# Editing an antibody against an Ap4A hydrolase

An aspartate sits between two glycines in a loop of diadenosine tetraphosphate (Ap4A) hydrolase from Actinomycetes, with no side chain on either flank to crowd its charge. The surface around it is the target for this series of antibody Fv variants. Every structure and binding effect here comes from computation, and none from measurement.

Target sequence: MTPEPCPICAKHRGDGPLVGPVLHEDRLVVASLRADGPPGYAFVETRRHVGGLEDLTPDEAAALGRTTSGLARALAAVLPVERVHTFVAGLGVDHLHQHVYVRPRGTPADVPWWPPAPSALALDASTLAVRLRAQLS

Starting Fv: VH: QVQLVQSGAEVKKPGASVKVSCKASGYTFTEHSLHWVRQAPGQGLEWMGRIDPKDGGTKYAPRLQDRVTMTRDTSTSTVYMELSSLRSEDTAVYYCARLGNLYERGMDYWGQGTTVTVSS VL: DVVMTQSPLSLPVTLGQPASISCKSSQSLVKGGQYASINWFQQRPGQSPRRLIYEEVARDSGVPDRFSGSGSGTDFTLKISRVEAEDVGVYYCMQVGPDPYTFGQGTRLEIK

Folding the sequences together gives this model.
Amino acid sequence: MTPEPCPICAKHRGDGPLVGPVLHEDRLVVASLRADGPPGYAFVETRRHVGGLEDLTPDEAAALGRTTSGLARALAAVLPVERVHTFVAGLGVDHLHQHVYVRPRGTPADVPWWPPAPSALALDASTLAVRLRAQLS
Amino acid sequence: QVQLVQSGAEVKKPGASVKVSCKASGYTFTEHSLHWVRQAPGQGLEWMGRIDPKDGGTKYAPRLQDRVTMTRDTSTSTVYMELSSLRSEDTAVYYCARLGNLYERGMDYWGQGTTVTVSS
Amino acid sequence: DVVMTQSPLSLPVTLGQPASISCKSSQSLVKGGQYASINWFQQRPGQSPRRLIYEEVARDSGVPDRFSGSGSGTDFTLKISRVEAEDVGVYYCMQVGPDPYTFGQGTRLEIK
Repeated sequence: MTPEPCPICAKHRGDGPLVGPVLHEDRLVVASLRADGPPGYAFVETRRHVGGLEDLTPDEAAALGRTTSGLARALAAVLPVERVHTFVAGLGVDHLHQHVYVRPRGTPADVPWWPPAPSALALDASTLAVRLRAQLS
Repeated sequence: QVQLVQSGAEVKKPGASVKVSCKASGYTFTEHSLHWVRQAPGQGLEWMGRIDPKDGGTKYAPRLQDRVTMTRDTSTSTVYMELSSLRSEDTAVYYCARLGNLYERGMDYWGQGTTVTVSS
Repeated sequence: DVVMTQSPLSLPVTLGQPASISCKSSQSLVKGGQYASINWFQQRPGQSPRRLIYEEVARDSGVPDRFSGSGSGTDFTLKISRVEAEDVGVYYCMQVGPDPYTFGQGTRLEIK
């Protein structure tokens, strides 16, 4: 049984707020920017309520990987990227979602990969989403 | 190909109830919430609430929650909005609207509207 | 509830001139995890609303490029670069995020 209430399941049906503009949507996965995160911080999540990586079907695993790789390429084309980082934690929301975010070019070597620093950039998520979607199509 | 077809115009007396239907076609009914929005003559748009067709869950605007009920029938892909204890102020065009997919989130398709007239 | 406030409420415009409609939310629509897609609708006399803009800036299919949206946070704008006779009607902004979804009061665009 899927846990109730799951906010990710609900938002996929149009019930409840999104976390930001959606970059990609297909039968298996959804990718979204995090509107209140640093520029280029995104989530890639399964449509099905999957609790962890160990529960993915092979097709879901492939879709997650392809979408993450495509997003990393789009981020590198639009932002000054040194590295795109990704991780799955799942300690808060029990619906599989992968974090994808940018280590900016020029970041000092001693700055840890996590957590991302707050950004002073005045680049809104909706404008960034338009640019990223152009790269993804 | 997405269509929302609403039931016909209604004339009602104060104190009665009205039930308006909205039949959806051209998409997977359970994947999109359906919303009701009304517009009194010469006035703006007022969101009344929504129904999630998958589980029947509803959220109503606080101003109307004591008088509005929304239901659905998945076998006919139809949602219903019932407004009770009608007043002359409830005279309006009632629209159903679909909430769009994630990347185009918003009310992407609207029904044709159902005129409800409340008069003595 | 998020209140959406439009200005002006009445907008007489000379044919061929630009028009600009403001919509302000009572709270930030990006902070605190309360992201809302801002939609703009056109309602011509006697018709159902028609979506013009979603996600603040994105034109819906079939919407002419003289319509554009902008803004984020609390301040959102719909612009028409050159008003045509067919643009007469009422324009509404709507936030599609926190419950309840809310509309601006509407801006009536008229040719003067």

Numbering runs sequentially along each chain, with no antibody scheme. Antibody residues are marked VH or VL. Each variant is built on and compared with the parent, the best design so far.

At the start, VH R50 pairs with that aspartate, target D15. CDR-H3 lies against target V22 and E25, while VL Y35 covers the target loop from L18 to P21.

## VH S33Q + R50H + D52S

In the parent, VH R50 forms a salt bridge with target D15, VH D52 grazes target R13, and VH S33 has no lasting contact. The variant ranks far worse and cannot be placed reliably on the target. Histidine is shorter than arginine and mostly neutral, so a lost salt bridge is plausible, but any of the edits could contribute.

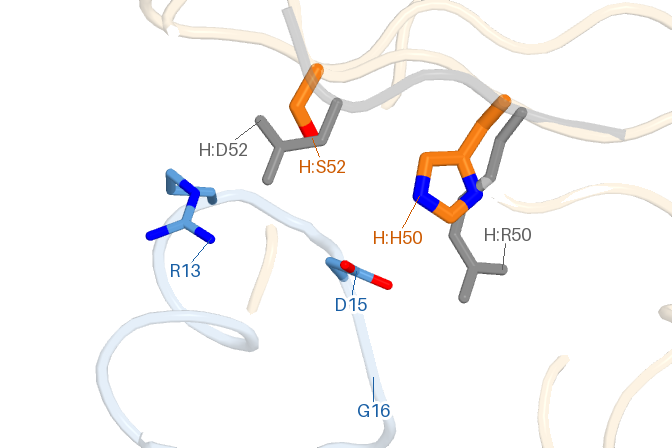
VH R50H and D52S overlaid on the parent's pose near target R13, D15 and G16, with old side chains gray, new ones orange and target residues blue. Throughout, dashed lines are the polar contacts of just the one model drawn; some don't hold up in repeat predictions, and the text doesn't count them.

## VH D52E + VH L102N + VL Y35N

VH L102 rests against target H12, V22, E25 and V30, and VL Y35 against target L18 to P21 and A35. VH D52 just reaches target R13. The modelled interaction gets much weaker, and no dependable pose emerges. Small, polar asparagines probably cannot replace the two broad, largely nonpolar contacts, though neither edit is tested alone.

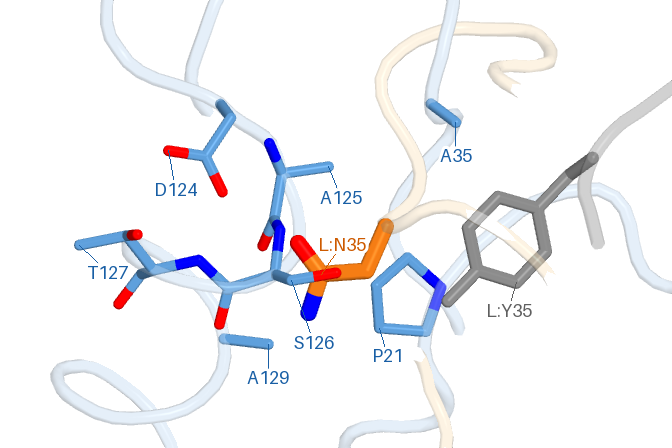
VL Y35N overlaid on the parent's pose, with target residues including P21, A35 and S126.

## VH L99D + VH R105K + VL Y35R

VH L99 brushes target G14, VH R105 hydrogen-bonds to the target K11 backbone and touches L18, and VL Y35 lies along the target loop. This combination scores far below the parent, with no trustworthy pose. New charges beside an uncharged stretch of the target may be costly, but the effects cannot be separated.

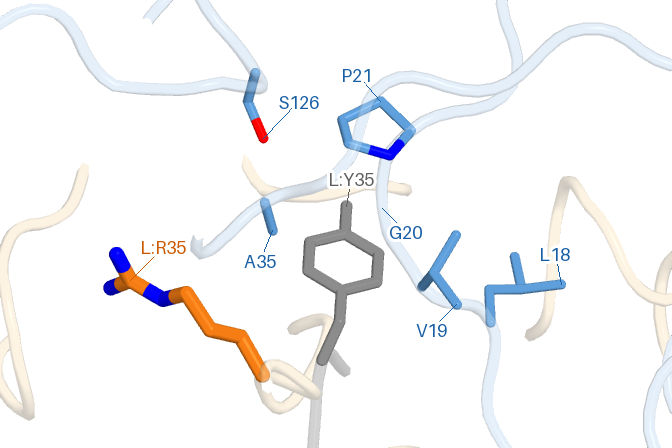
VL Y35R overlaid on the parent's pose beside target L18 to P21 and A35.

## VH S33E

VH S33, in CDR-H1, makes no consistent contact. With glutamate there, the Fv is expected to be a weaker binder, and its placement becomes uncertain. A longer, acidic side chain may crowd the loop or repel target D15.

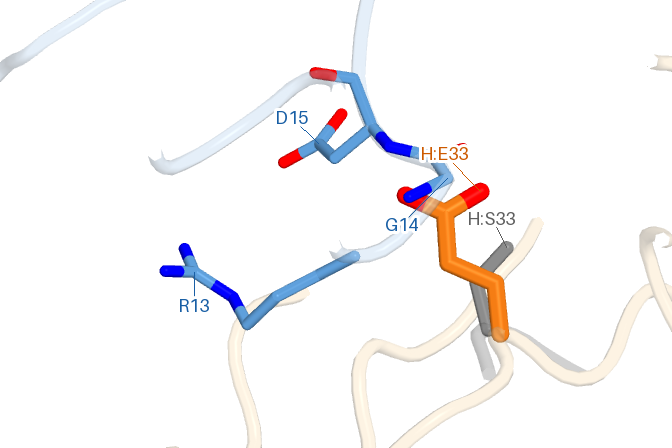
VH S33E overlaid on the parent's pose near target R13, G14 and D15.

## VH S33T

The same unengaged serine becomes threonine, which keeps the hydroxyl and adds a methyl group. The variant ranks better and becomes the parent. VH T33 now touches target G14, while VH Y103 gains a backbone hydrogen bond to target E25 and contact with R133. Glycine leaves the target's backbone exposed, and a compact side chain seems to suit that space.

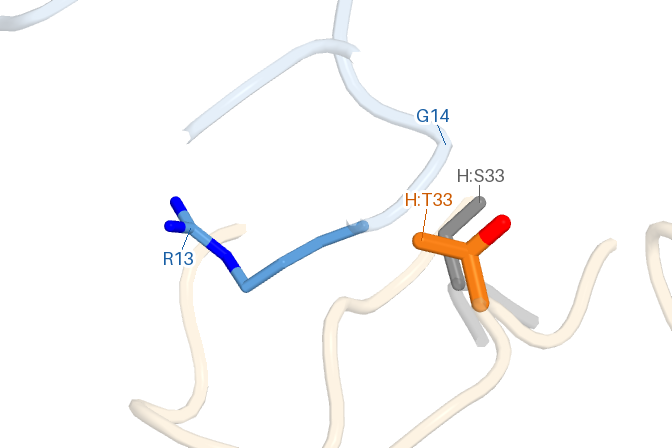
VH S33T beside target R13 and G14.

## VH K59L

In this parent, VH K59 of CDR-H2 forms a salt bridge with target D15. Leucine is predicted to be very damaging, leaving no reliable pose. It cannot pair with a carboxylate, which suggests that positive charge near target D15 matters in this design.

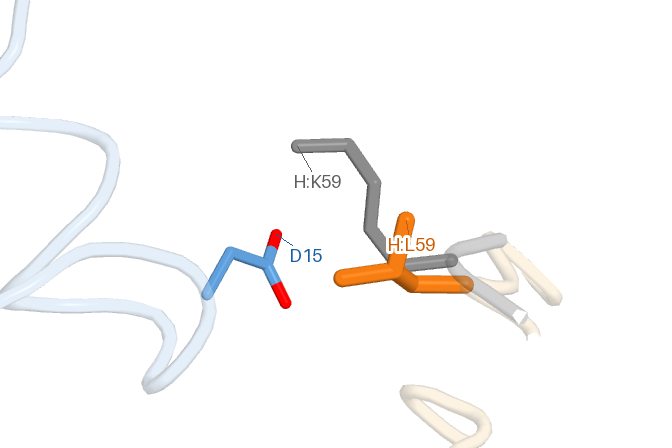
VH K59L with target D15.

## VH Y103M

VH Y103, in CDR-H3, leans on target R133 and makes a backbone hydrogen bond to target E25. Methionine scores far above it and is carried forward.

VH M103 keeps the hydrogen bond and lies along target V22, L23, H24 and E25 as well as R133. A flexible chain may follow this surface better than a rigid ring. Elsewhere, VH D52 settles against target R13 and VH R105 bonds to the target H12 backbone, while VL loses some packing.

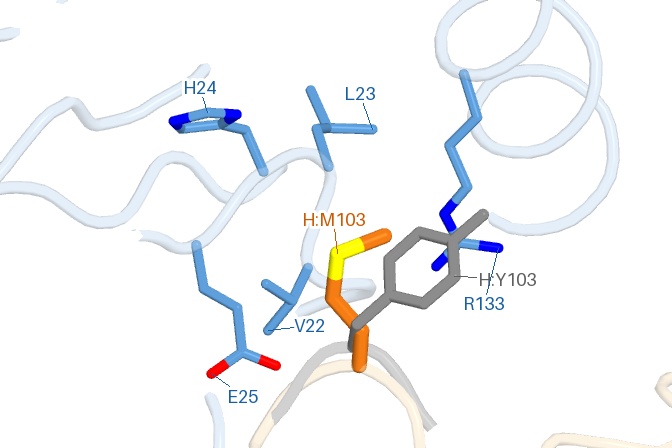
VH Y103M with target V22 to E25 and R133.

## VH G57T + VH M103R + VL Q34V

VH G57 has no regular partner, VH M103 spans target V22 to E25 and R133, and VL Q34 touches target P17. The modelled interaction gets stronger, and all three edits enter the parent.

VL V34 stays on target P17, a reasonable nonpolar match, and VH T57 grazes target D15. VH R103 packs against target R133 despite their like charges, but gives up methionine's other contacts. These changes do not readily explain the gain, and no single edit can claim it.

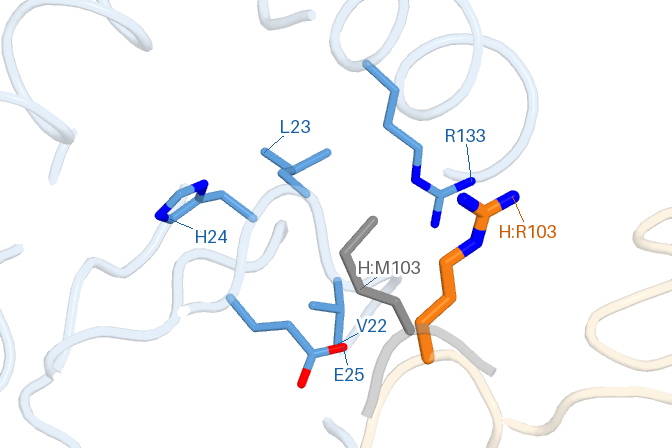
VH M103R with target V22 to E25 and R133.

## VH D55F

VH D55, in CDR-H2, now sits close to the like charge of target D15. Phenylalanine is predicted to be tolerated, with about the same rank, so the parent stays. The ring contacts target P5 and R13, and VH T57 hydrogen-bonds to target D15. However, the positive charge of VH K54 comes near target R13, perhaps offsetting those gains.

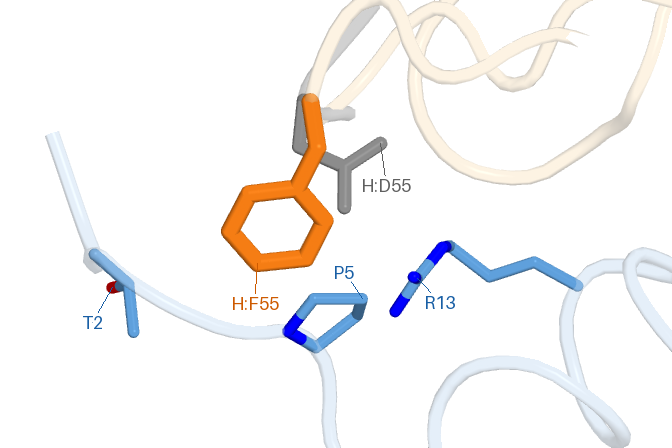
VH D55F with target T2, P5 and R13.

## VH K54E + VH N101L + VL V96I

VH K54 lies against target R13, VH N101 lightly touches target H12 and E25, and VL V96 has no persistent contact. The result is expected to be a much weaker binder, with no convincing pose. Glutamate near an arginine looks attractive on paper, but its own effect is hidden here. Losing the small polar side chain at VH 101 is one possible cause.

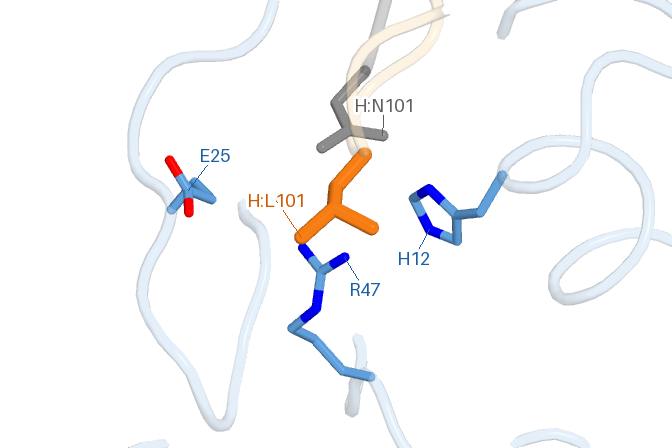
VH N101L with target H12, E25 and R47.

## VH L99I

VH L99, in CDR-H3, rests on target G14. Its isomer isoleucine scores about level with the parent and is not kept. VH I99 still touches target G14, while VH T33 trades its packing for a hydrogen bond to the target R13 backbone. Either aliphatic shape appears to serve.

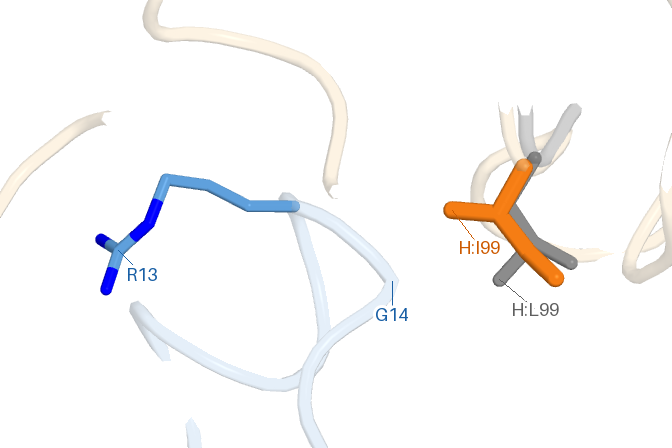
VH L99I beside target R13 and G14.

## VH L102W

VH L102 sits among target H12, V22, E25 and V30. Tryptophan ranks far worse. It keeps those neighbors, reaches target K11 and L18, and hydrogen-bonds to target H12, so the contacts alone do not explain the drop. The large ring may strain a space better sized for leucine.

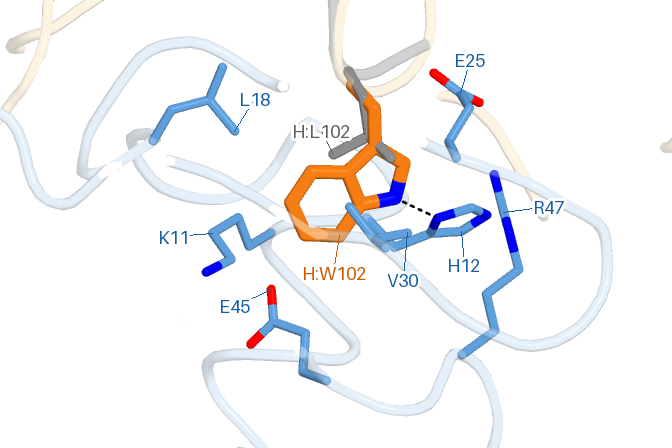
VH L102W among target residues including K11, H12, L18, E25 and V30.

## VH R105T

VH R105 hydrogen-bonds to the backbone of target K11 and G16 and touches L18. With threonine, the modelled interaction gets weaker. Contact with target L18 survives, but the hydrogen bonds go, and VH T33 loses its hold on target R13 to D15. Arginine's reach and hydrogen-bond donors probably help seat this loop.

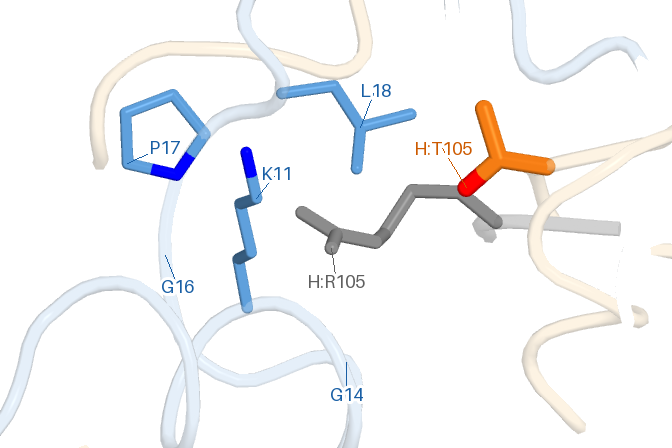
VH R105T with target K11, G16 and L18.

## VH R50S + VH R105L + VL Y101W

VH R50 pairs with target D15, VH R105 bonds to the target backbone, and VL Y101 skims target G14. The variant scores below the parent. VH L105 retains only the contact with target L18, neither VH S50 nor VL W101 finds a steady partner, and VH T33 again lets go of the loop. Losing both arginines is a likely cause, though the edits' shares are unknown.

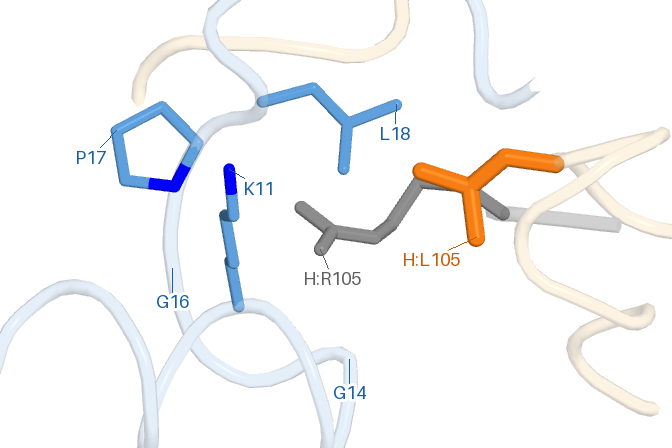
VH R105L with target K11, G16 and L18.

## VH R103Y

VH R103 lies against the like-charged target R133, and this edit restores the starting tyrosine. It is predicted to be very damaging. Yet VH Y103 contacts target V22, E25 and R133 and makes a backbone hydrogen bond to E25, so the contacts offer no clear reason. Tyrosine has now ranked well below both methionine and arginine, suggesting a preference for a long, flexible chain.

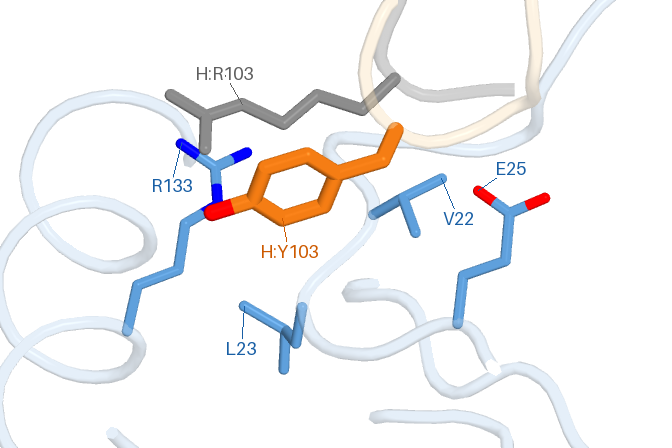
VH R103Y with target V22, L23, E25 and R133.

## VH N101Y

VH N101 makes only glancing contact with target H12 and E25. The tyrosine variant is expected to be a much weaker binder. The ring merely brushes target E25, and neighboring VH L102 loses contact with target V22. Asparagine may help shape CDR-H3 in a way that a bulky residue cannot.

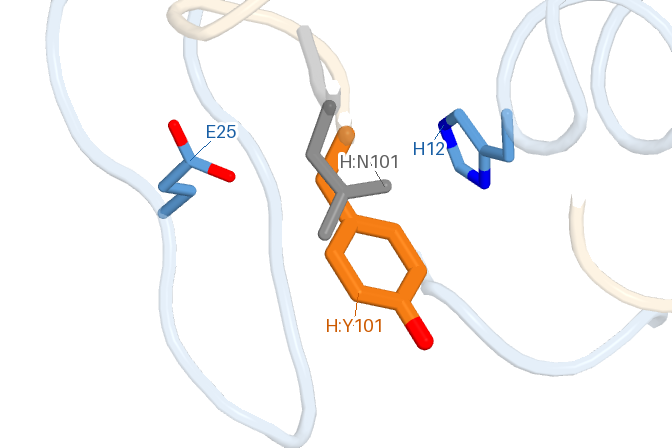
VH N101Y near target H12 and E25.

## VH D52G

In this parent, VH D52 forms a salt bridge with target R13 and also sits against the like-charged target D15. Glycine ranks worse. It makes no stable contact, and VH T33 and K54 both lose their contacts with target R13. The salt bridge and its support for nearby residues seem to outweigh any repulsion from target D15.

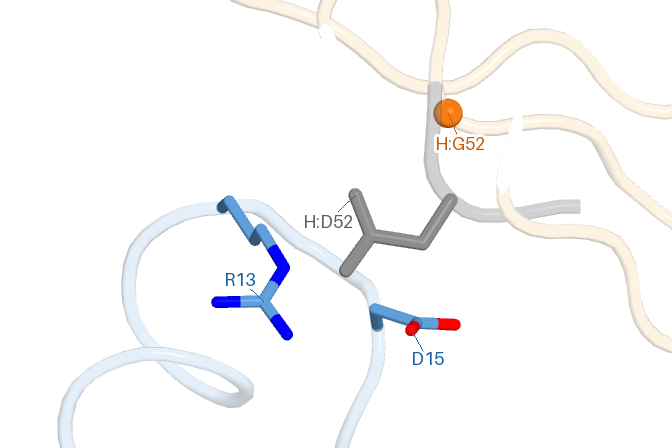
VH D52G near target R13 and D15.

## The final design

The best design comes from the VH G57T + VH M103R + VL Q34V variant. Relative to the start it carries VH S33T + VH G57T + VH Y103R + VL Q34V. It ranks far better than the start, and its interface is predicted with confidence.

Final Fv: VH: QVQLVQSGAEVKKPGASVKVSCKASGYTFTEHTLHWVRQAPGQGLEWMGRIDPKDGTTKYAPRLQDRVTMTRDTSTSTVYMELSSLRSEDTAVYYCARLGNLRERGMDYWGQGTTVTVSS VL: DVVMTQSPLSLPVTLGQPASISCKSSQSLVKGGVYASINWFQQRPGQSPRRLIYEEVARDSGVPDRFSGSGSGTDFTLKISRVEAEDVGVYYCMQVGPDPYTFGQGTRLEIK

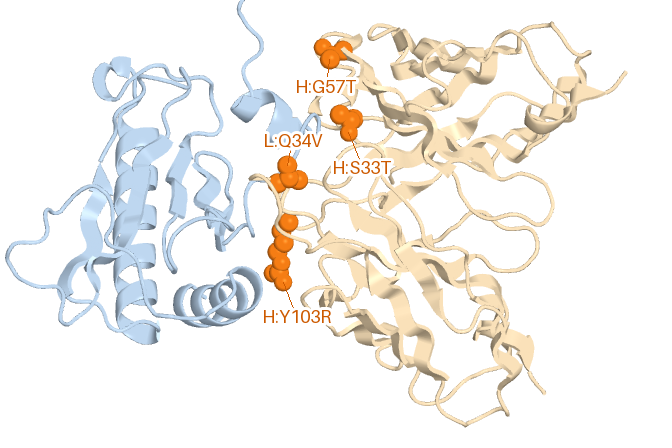
The final complex, with the target pale blue, the Fv pale orange and side chains that differ from the start as orange spheres.

## What this target wants

Around target R13 to D15, the predictions favor complementary charges and close packing. VH R50 pairs with target D15, and VH D52 with target R13. Lysine is preferred to leucine at VH 59, although its salt bridge appears in an earlier parent and not the final one. Against target G14, they favor threonine at VH 33 and accept leucine or isoleucine at VH 99.

In CDR-H3, they favor a small polar asparagine at VH 101, leucine at VH 102 against target V22 and V30, flexible methionine or arginine at VH 103, and arginine at VH 105 to reach the target backbone. VL Y35 covers target L18 to P21, VL V34 meets target P17, and VL E55 pairs with target R133, though none of these VL positions is tested alone.

The predictions argue against aromatic bulk at VH 101 to 103, glutamate at VH 33, and removing the charged side chains that hold the target loop. Extra contacts or relief from a nearby like charge are not enough to make a variant rank better.